# Fitting a minibinder to the helices of bacterioferritin

How does a small protein grip a surface where greasy side chains lie among charged and polar ones? Covering hydrocarbon releases ordered water, but burying a polar group is costly unless it finds a partner. That was the problem at this site on bacterioferritin, a bacterial iron-storage protein. All the structures and binding effects that follow were computed, and none was measured.

Here is the target: MQGDPEIIEFLNEALTAELTAINQYFIHAKMCENWGYKRLAKHNYDESIDEMKDAEKVIERILYLDGVPNLQRLNSVLVGETVPEQHRLDLDLETAAVERYNRGVALAREKGDNGTAELLEHLLVGEEEHADWLESQLNVIEQVGLENYLSQHIHD

And the starting binder, 75 residues long: DIMDLMEIVFRLDERNLTLEELDEARAELHRIADDFFNEAEANGNLTEDDRYIVWYFRIQVDQQYHRIYKMIEAQ

The two are predicted to dock like this:
């Protein structure tokens, strides 16, 4: 099916962001594992896998629309040197993703591409859930202190 | 474990490779991915997560190859 060029460009923008998040969450998972915070490591690893699944769905939509997926482009991958910094950097990516998918849904609806709009709404909810989790973790760190927070994440 | 090899892929530019060595590294990394996938599939041990990890590993190998190729070519 020949897709709207603006939709295809948006989907490629989303793909670039998904690939960026995959890398960032993976690196943070390995760092937490190295530090002995195995529960956080597993969470970050699972989030990276979820972004891989999302990226595949975006690629499939681009192909259905007769577009060419851009797998060679990344945004900046930002690595946090502490767990709170990692959560903040990841929350920045999720916040940007939520804004991006809301904009994409509006674009898809304007173009009459309801199939893309439905996909983006599904992805949007997942990004909102991850952002909410990150916000709650940062709040817990503020309430109980970093040392107490980390002690609860040593075992998975 | 293929995820442990991902760290090697991320740090590939630190190895000061020639273009020939970069080509060889790319081919070897893809061969490792093929071997992992084929062995896991043959033994019935291939999980859904494993399929995504292999898929992503191949993407990262090609992305790092392309980036490093451009860096070497620019020198």
């Amino acid at each position: 099916m020949q897709g709207d060029p603006e939709i295809i460009e948006f989907l490629n923008e989303a793909l670039t962001a998904e690939l960026t998040a995959i890398n960032q969450y993976f690196i943070h998972a390995k760092m937490c594992e190295n530090w002995g915070y195995k529960r956080l490591a597993k969470h970050n690893y699972d989030e990276s896998i979820d972004e891989m699944k999302d990226a595949e769905k975006v690629i499939e939509r681009i192909l259905y629309l007769d577009g060419v997926p851009n797998l060679q482009r990344l945004n900046s991958v930002l690595v946090g040197e502490t767990v709170p910094e990692q959560h903040r950097l990841d929350l920045d990516l999720e916040t940007a993703a939520v804004e991006r998918y809301n904009r994409g849904v509006a674009l898809a609806r304007e173009k009459g591409d309801n199939g893309t709009a439905e996909l983006l709404e599904h992805l949007l909810v997942g990004e909102e859930e991850h952002a909410d989790w990150l916000e709650s973790q940062l709040n817990v760190i503020e309430q109980v202190g970093l040392e107490n927070y980390l002690s609860q994440h040593i075992h998975d | 474990d293929i995820m442990d090899l991902m760290e090697i892929v991320f740090r590939l530019d630190e190895r000061n490779l020639t273009l020939e060595e970069l080509d060889e590294a790319r081919a070897e990394l893809h061969r490792i991915a093929d071997d992992f996938f084929n062995e896991a599939e043959a033994n019935g041990n291939l999980t859904e997560d494993d399929r995504y990890i292999v898929w992503y590993f191949r993407i990262q190998v090609d992305q790092q190859y392309h980036r490093i190729y451009k860096m070497i070519e620019a020198q």

In the starting model, the binder's helix 1 lay against target F26, I27 and K30. Its helix 3 ran from target I49 and M52, past N23, to the loop carrying L71.

## E48→I + D49→I

The opening variant, E48→I + D49→I, was predicted to be strongly deleterious. Both binder carboxylates had only grazed target K53, and without them no reliable pose emerged. They may have supplied useful attraction, but such faint contacts explained little.

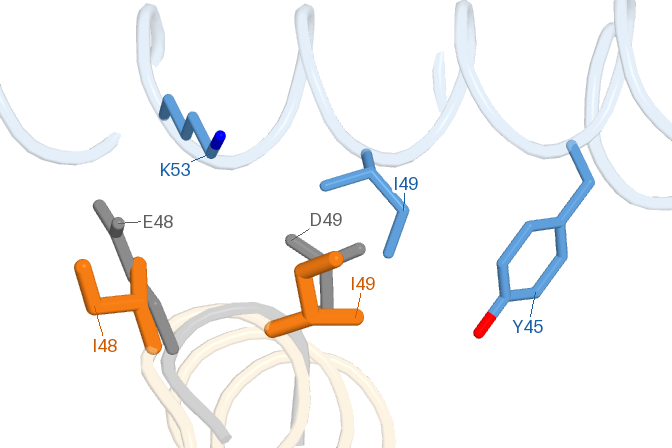
Binder E48→I + D49→I overlaid on the earlier pose, with old side chains gray, new ones orange, and target Y45, I49 and K53 blue. Here and below, any dashes link polar atoms that lie close in one sampled model; the description keeps to bonds found in a majority of the models.

## I53→F + Y56→F

The predicted effect of I53→F + Y56→F was neutral. Binder residue 53 traded target Y45 and I49 for F26. Binder residue 56 kept its packing but, lacking a hydroxyl, lost its hydrogen bond to target N23. The starting design stayed.

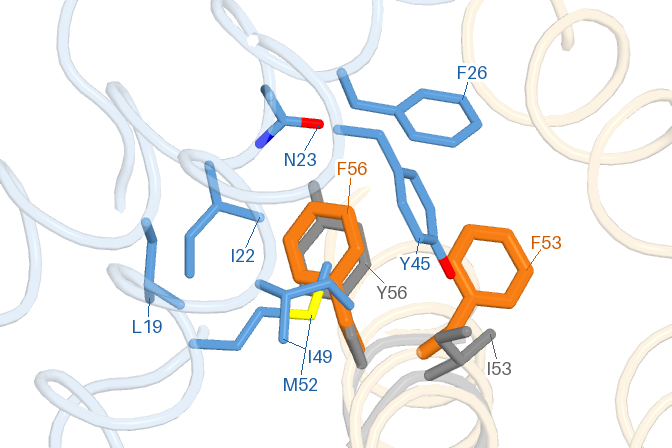
Binder I53→F + Y56→F among target I22, N23, F26, Y45, I49 and M52.

## E14→D + Y56→W

E14→D + Y56→W came out level in the prediction and was set aside. Binder position 14 made no lasting contact either way. The tryptophan still met target I22 and M52, bonded to N23 and now reached F26, suggesting room for a larger ring.

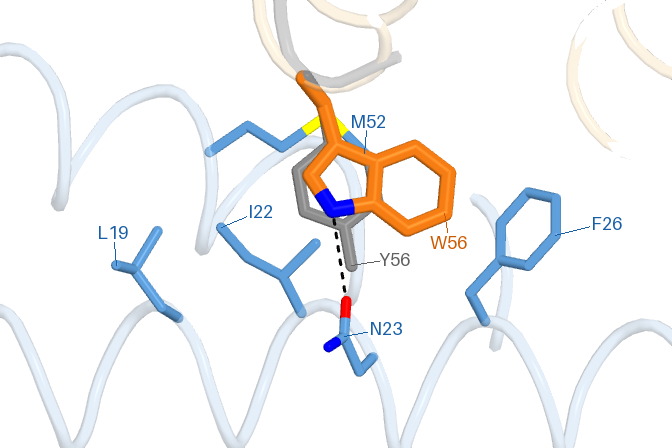
Binder Y56→W beside target I22, N23, F26 and M52.

## M3→Q + E7→L

On helix 1, M3→Q + E7→L was expected to enhance affinity greatly. Binder Q3 retained methionine's contact with target F26, added Y45, and hydrogen-bonded to K30 and Y45. Binder L7 settled against target F26 and K30, where glutamate had found no steady partner.

Why might that help? An amide can satisfy the polar tips of lysine and tyrosine, while leucine can cover a ring and lysine's hydrocarbon stem. The two edits shared the credit, and this became the best design so far.

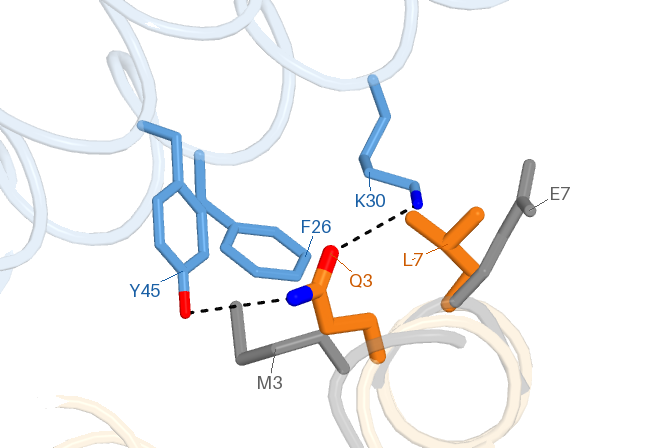
Binder M3→Q + E7→L with target F26, K30 and Y45.

## L7→K + E41→A + Q63→N

Against that new benchmark, L7→K + E41→A + Q63→N came out far behind in the prediction. Binder K7 lost contact with target F26 and K30, plausibly because the lysines repelled each other. Binder N63 still bonded to the backbone of target L71, but exchanged packing against L71 and L74 for Q72. Binder position 41 lay outside the interface.

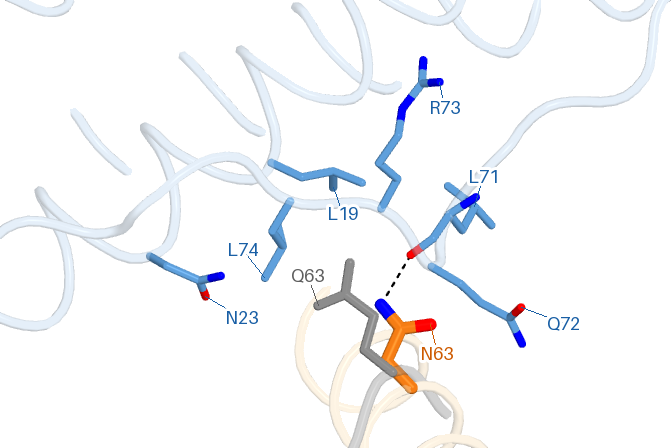
Binder Q63→N near target L71, Q72, R73 and L74.

## Q3→M + E48→D + D49→I

Q3→M + E48→D + D49→I was predicted to destabilize the complex severely, and gave no trustworthy pose. The edits removed the hydrogen-bonding amide of binder Q3 and shortened binder E48, which by now paired with target K53. Both variants containing D49→I had lost their pose, which was suspicious, though that edit never appeared alone.

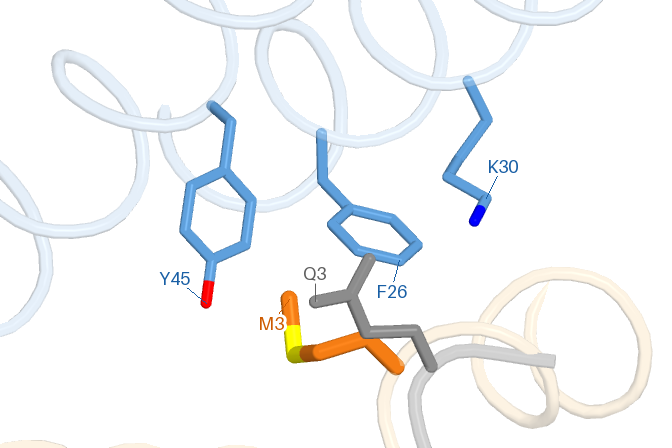
Binder Q3→M with target F26, K30 and Y45.

## Q3→W + F10→K + Q60→N

For Q3→W + F10→K + Q60→N, the predicted effect was strongly negative. Binder W3 covered target F26 and Y45 without glutamine's hydrogen bonds. Binder K10 bonded to target N23 but abandoned F26 and I27, while binder N60 only brushed target N23. Polar and nonpolar losses probably added up.

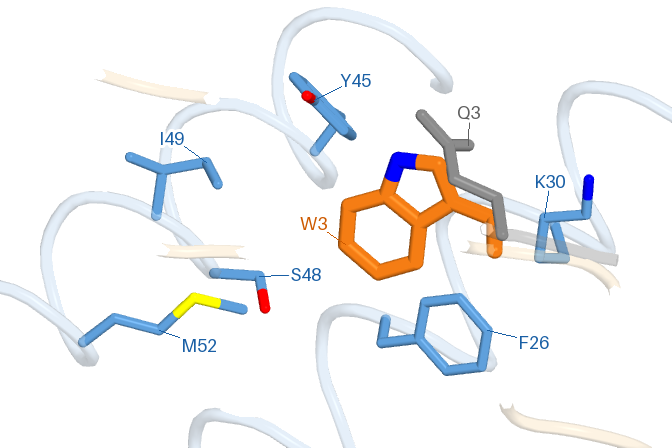
Binder Q3→W near target F26, K30, Y45 and I49.

## F10→L + I53→F

F10→L + I53→F was predicted to be beneficial. The smaller binder L10 kept target F26 and I27 but let go of N23. Binder F53 met target F26, Y45, I49 and M52, as isoleucine had by this stage, and binder D49 gained a salt bridge to target K53.

Remember that I53→F had appeared earlier in a neutral pair. Perhaps the ring's value depended on its neighbours, or perhaps leucine mattered more. Both edits were carried forward.

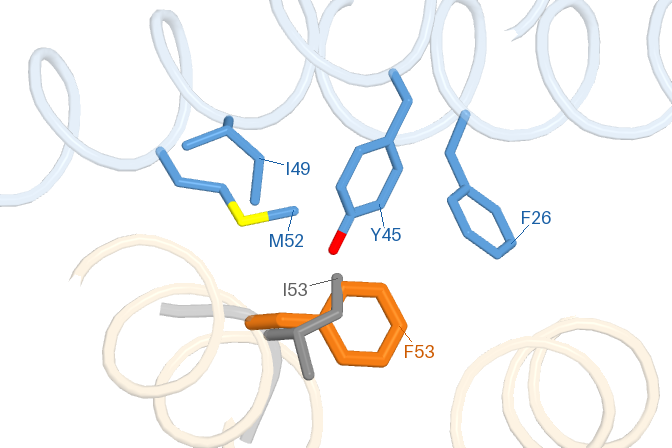
Binder I53→F among target F26, Y45, I49 and M52.

## L10→P + F53→Q

L10→P + F53→Q was expected to reduce affinity sharply. With no dependable pose to inspect, the explanation rested on general chemistry: proline probably disrupted helix 1, and glutamine offered a polar group to a largely hydrophobic patch.

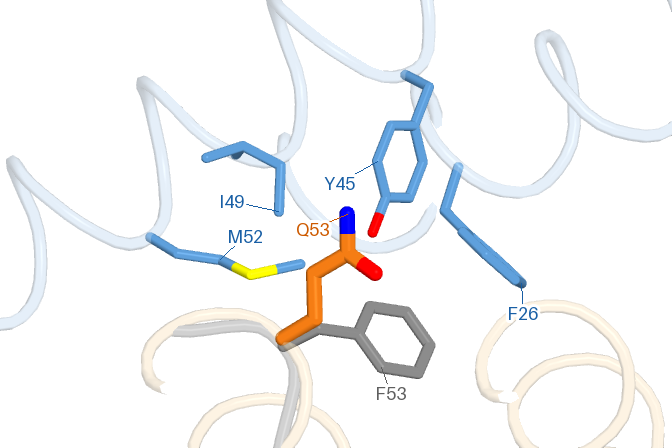
Binder F53→Q overlaid on the earlier pose, with target F26, Y45, I49 and M52.

## Q3→L + F53→I

The prediction put Q3→L + F53→I far behind the best design so far. Binder L3 still touched target F26 and Y45 but could not hydrogen-bond to K30, and binder I53 no longer reached target F26. The salt bridges from binder E48 and D49 to target K53 also disappeared. Hydrophobicity alone was apparently not enough.

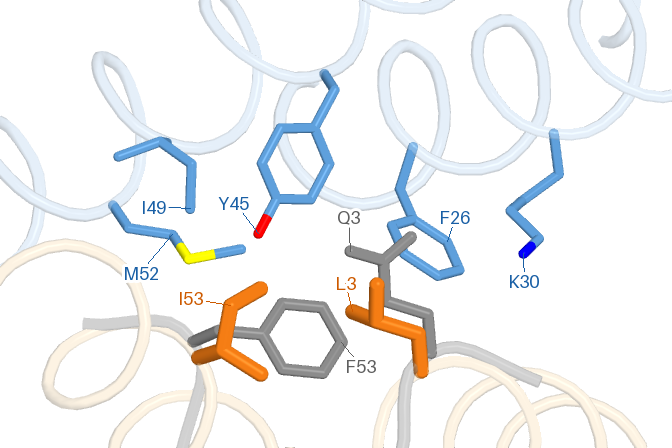
Binder Q3→L + F53→I with target F26, K30, Y45, I49 and M52.

## T18→N + K70→E

T18→N + K70→E was predicted to be neutral and was not kept. Binder position 18 sat in a loop outside the interface, and the charge reversal cost only a glancing contact with target Q72.

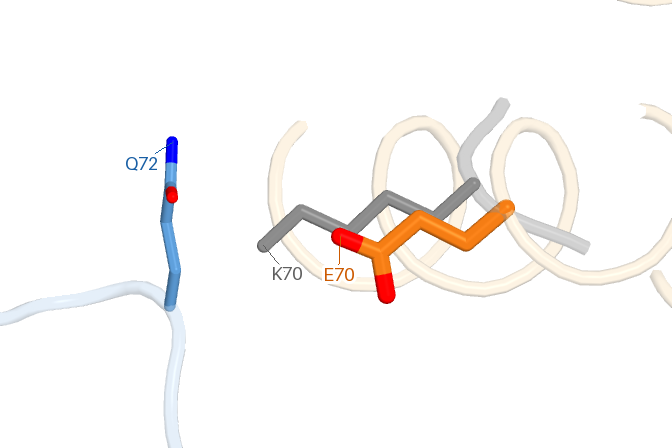
Binder K70→E near target Q72.

## W55→K + Y56→F + Q60→N

On helix 3, W55→K + Y56→F + Q60→N was predicted to stabilize the complex. Binder K55 gave up tryptophan's broad packing for a salt bridge with target E56. Binder F56 lost its bond to target N23 but added A55 to its contacts with L19, I22 and M52. Binder N60 preserved a hydrogen bond to target N23, and binder I59 now reached target L71.

These gains seemingly outweighed the losses, which included binder E48's salt bridge and binder F53's contact with target M52. No single edit could claim the credit, and all three entered the best design so far.

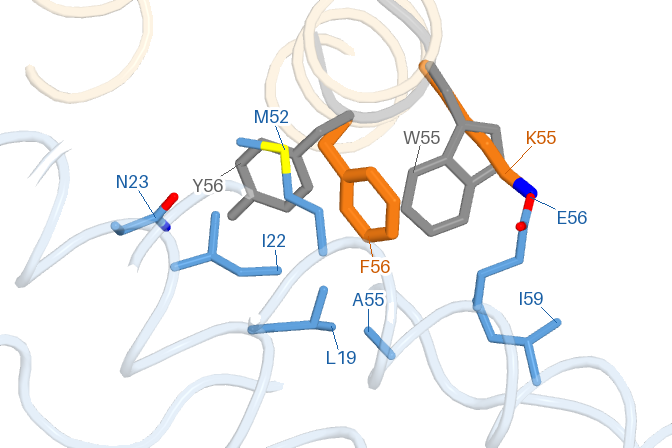
Binder W55→K + Y56→F beside target L19, I22, N23, M52, A55 and E56.

## D4→Y + F53→V + Q63→W

A large negative effect was predicted for D4→Y + F53→V + Q63→W. Binder Y4 forfeited the salt bridge to target K30, and binder V53 touched only target M52. Binder W63 found new packing, including target V68 and P69, but lost the backbone bond to L71. The whole binder shifted, pulling its L10 off target N23 and I27.

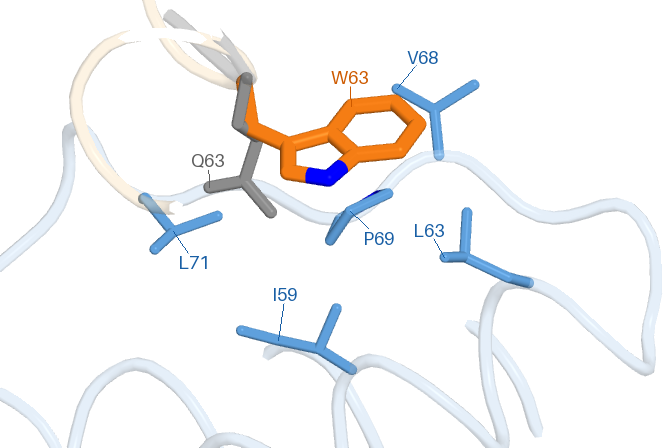
Binder Q63→W, with the old binder overlaid on the new pose, near target L63, V68, P69 and L71.

## Y52→W + F53→M + F56→I

Y52→W + F53→M + F56→I was predicted to be highly deleterious. Binder W52 gained target I49 but lost tyrosine's hydrogen bond to E56. Binder M53 swapped target I49 for M52, and binder I56 fell short of target L19 and A55. Salt bridges from binder D4 and D49 vanished too, suggesting that the original rings helped seat both helices.

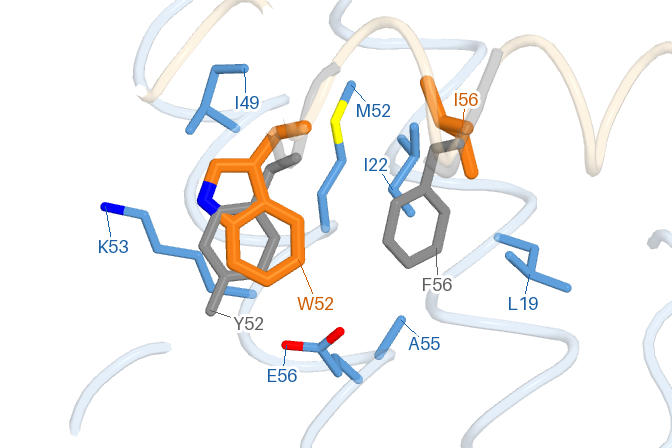
Binder Y52→W + F56→I among target L19, I22, I49, M52, A55 and E56.

## N45→T + M71→R

N45→T + M71→R left predicted affinity essentially unchanged and was not adopted. Neither binder position engaged the target steadily, before or after.

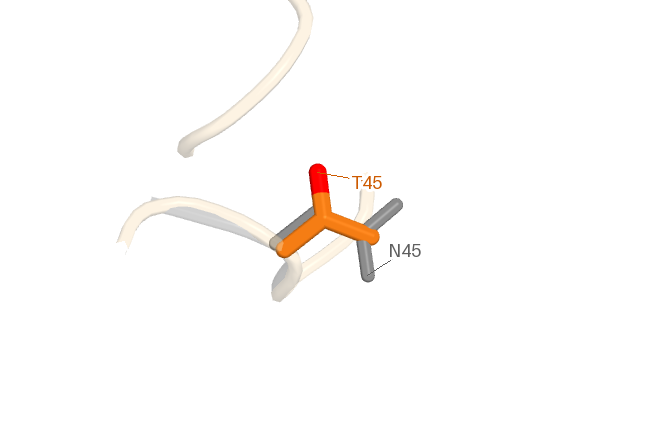
Binder N45→T, with no target residue close enough to draw.

## L7→D + L10→F + I59→L

L7→D + L10→F + I59→L was expected to reduce affinity greatly, and no convincing pose was found. Binder F10 had been compatible with earlier poses, so suspicion fell on placing aspartate where leucine had covered target F26. The edit at binder position 59, beside target L71, could also have contributed.

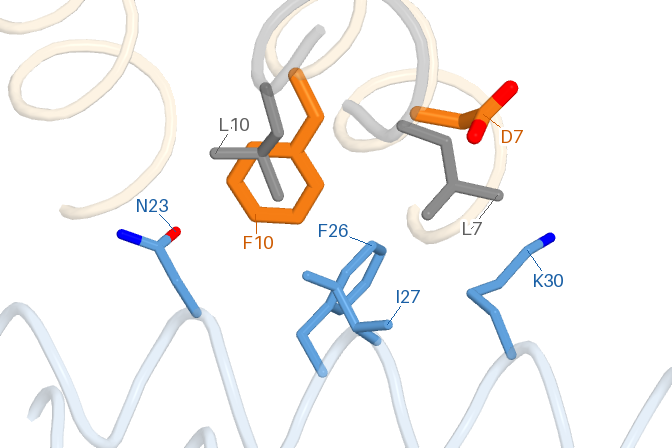
Binder L7→D + L10→F with target N23, F26, I27 and K30.

## What the predictions favored

The best design overall carried M3→Q + E7→L + F10→L + I53→F + W55→K + Y56→F + Q60→N. It came out far ahead of the start in the prediction, with a confidently modelled interface.

Its sequence: DIQDLMLIVLRLDERNLTLEELDEARAELHRIADDFFNEAEANGNLTEDDRYFVKFFRINVDQQYHRIYKMIEAQ

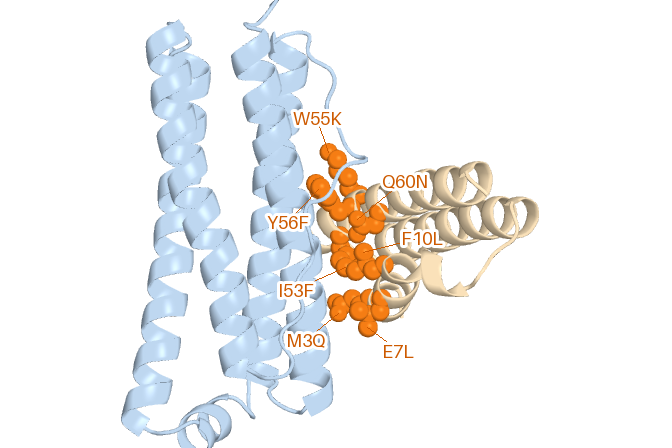
The final complex, with the target pale blue, the binder pale orange and side chains changed from the start as orange spheres.

So what did this target ask for? On binder helix 1, the predictions favored leucines at 7 and 10 over target F26 and I27, with an amide at 3 and a carboxylate at 4 engaging target K30.

On binder helix 3, they favored aromatic rings at 53 and 56, against the target's patches around F26 and I22. Polar partners surrounded that core: binder D49 for target K53, binder Y52 and K55 for target E56, and binder amides at 60 and 63 for target N23 and the L71 backbone.

Because edits came in groups, the warnings remained inferences. The predictions disfavored binders with a charge at 7, lysine or proline at 10, isoleucine at 49, or a nonpolar replacement for Q3, as well as those that gave up the central rings.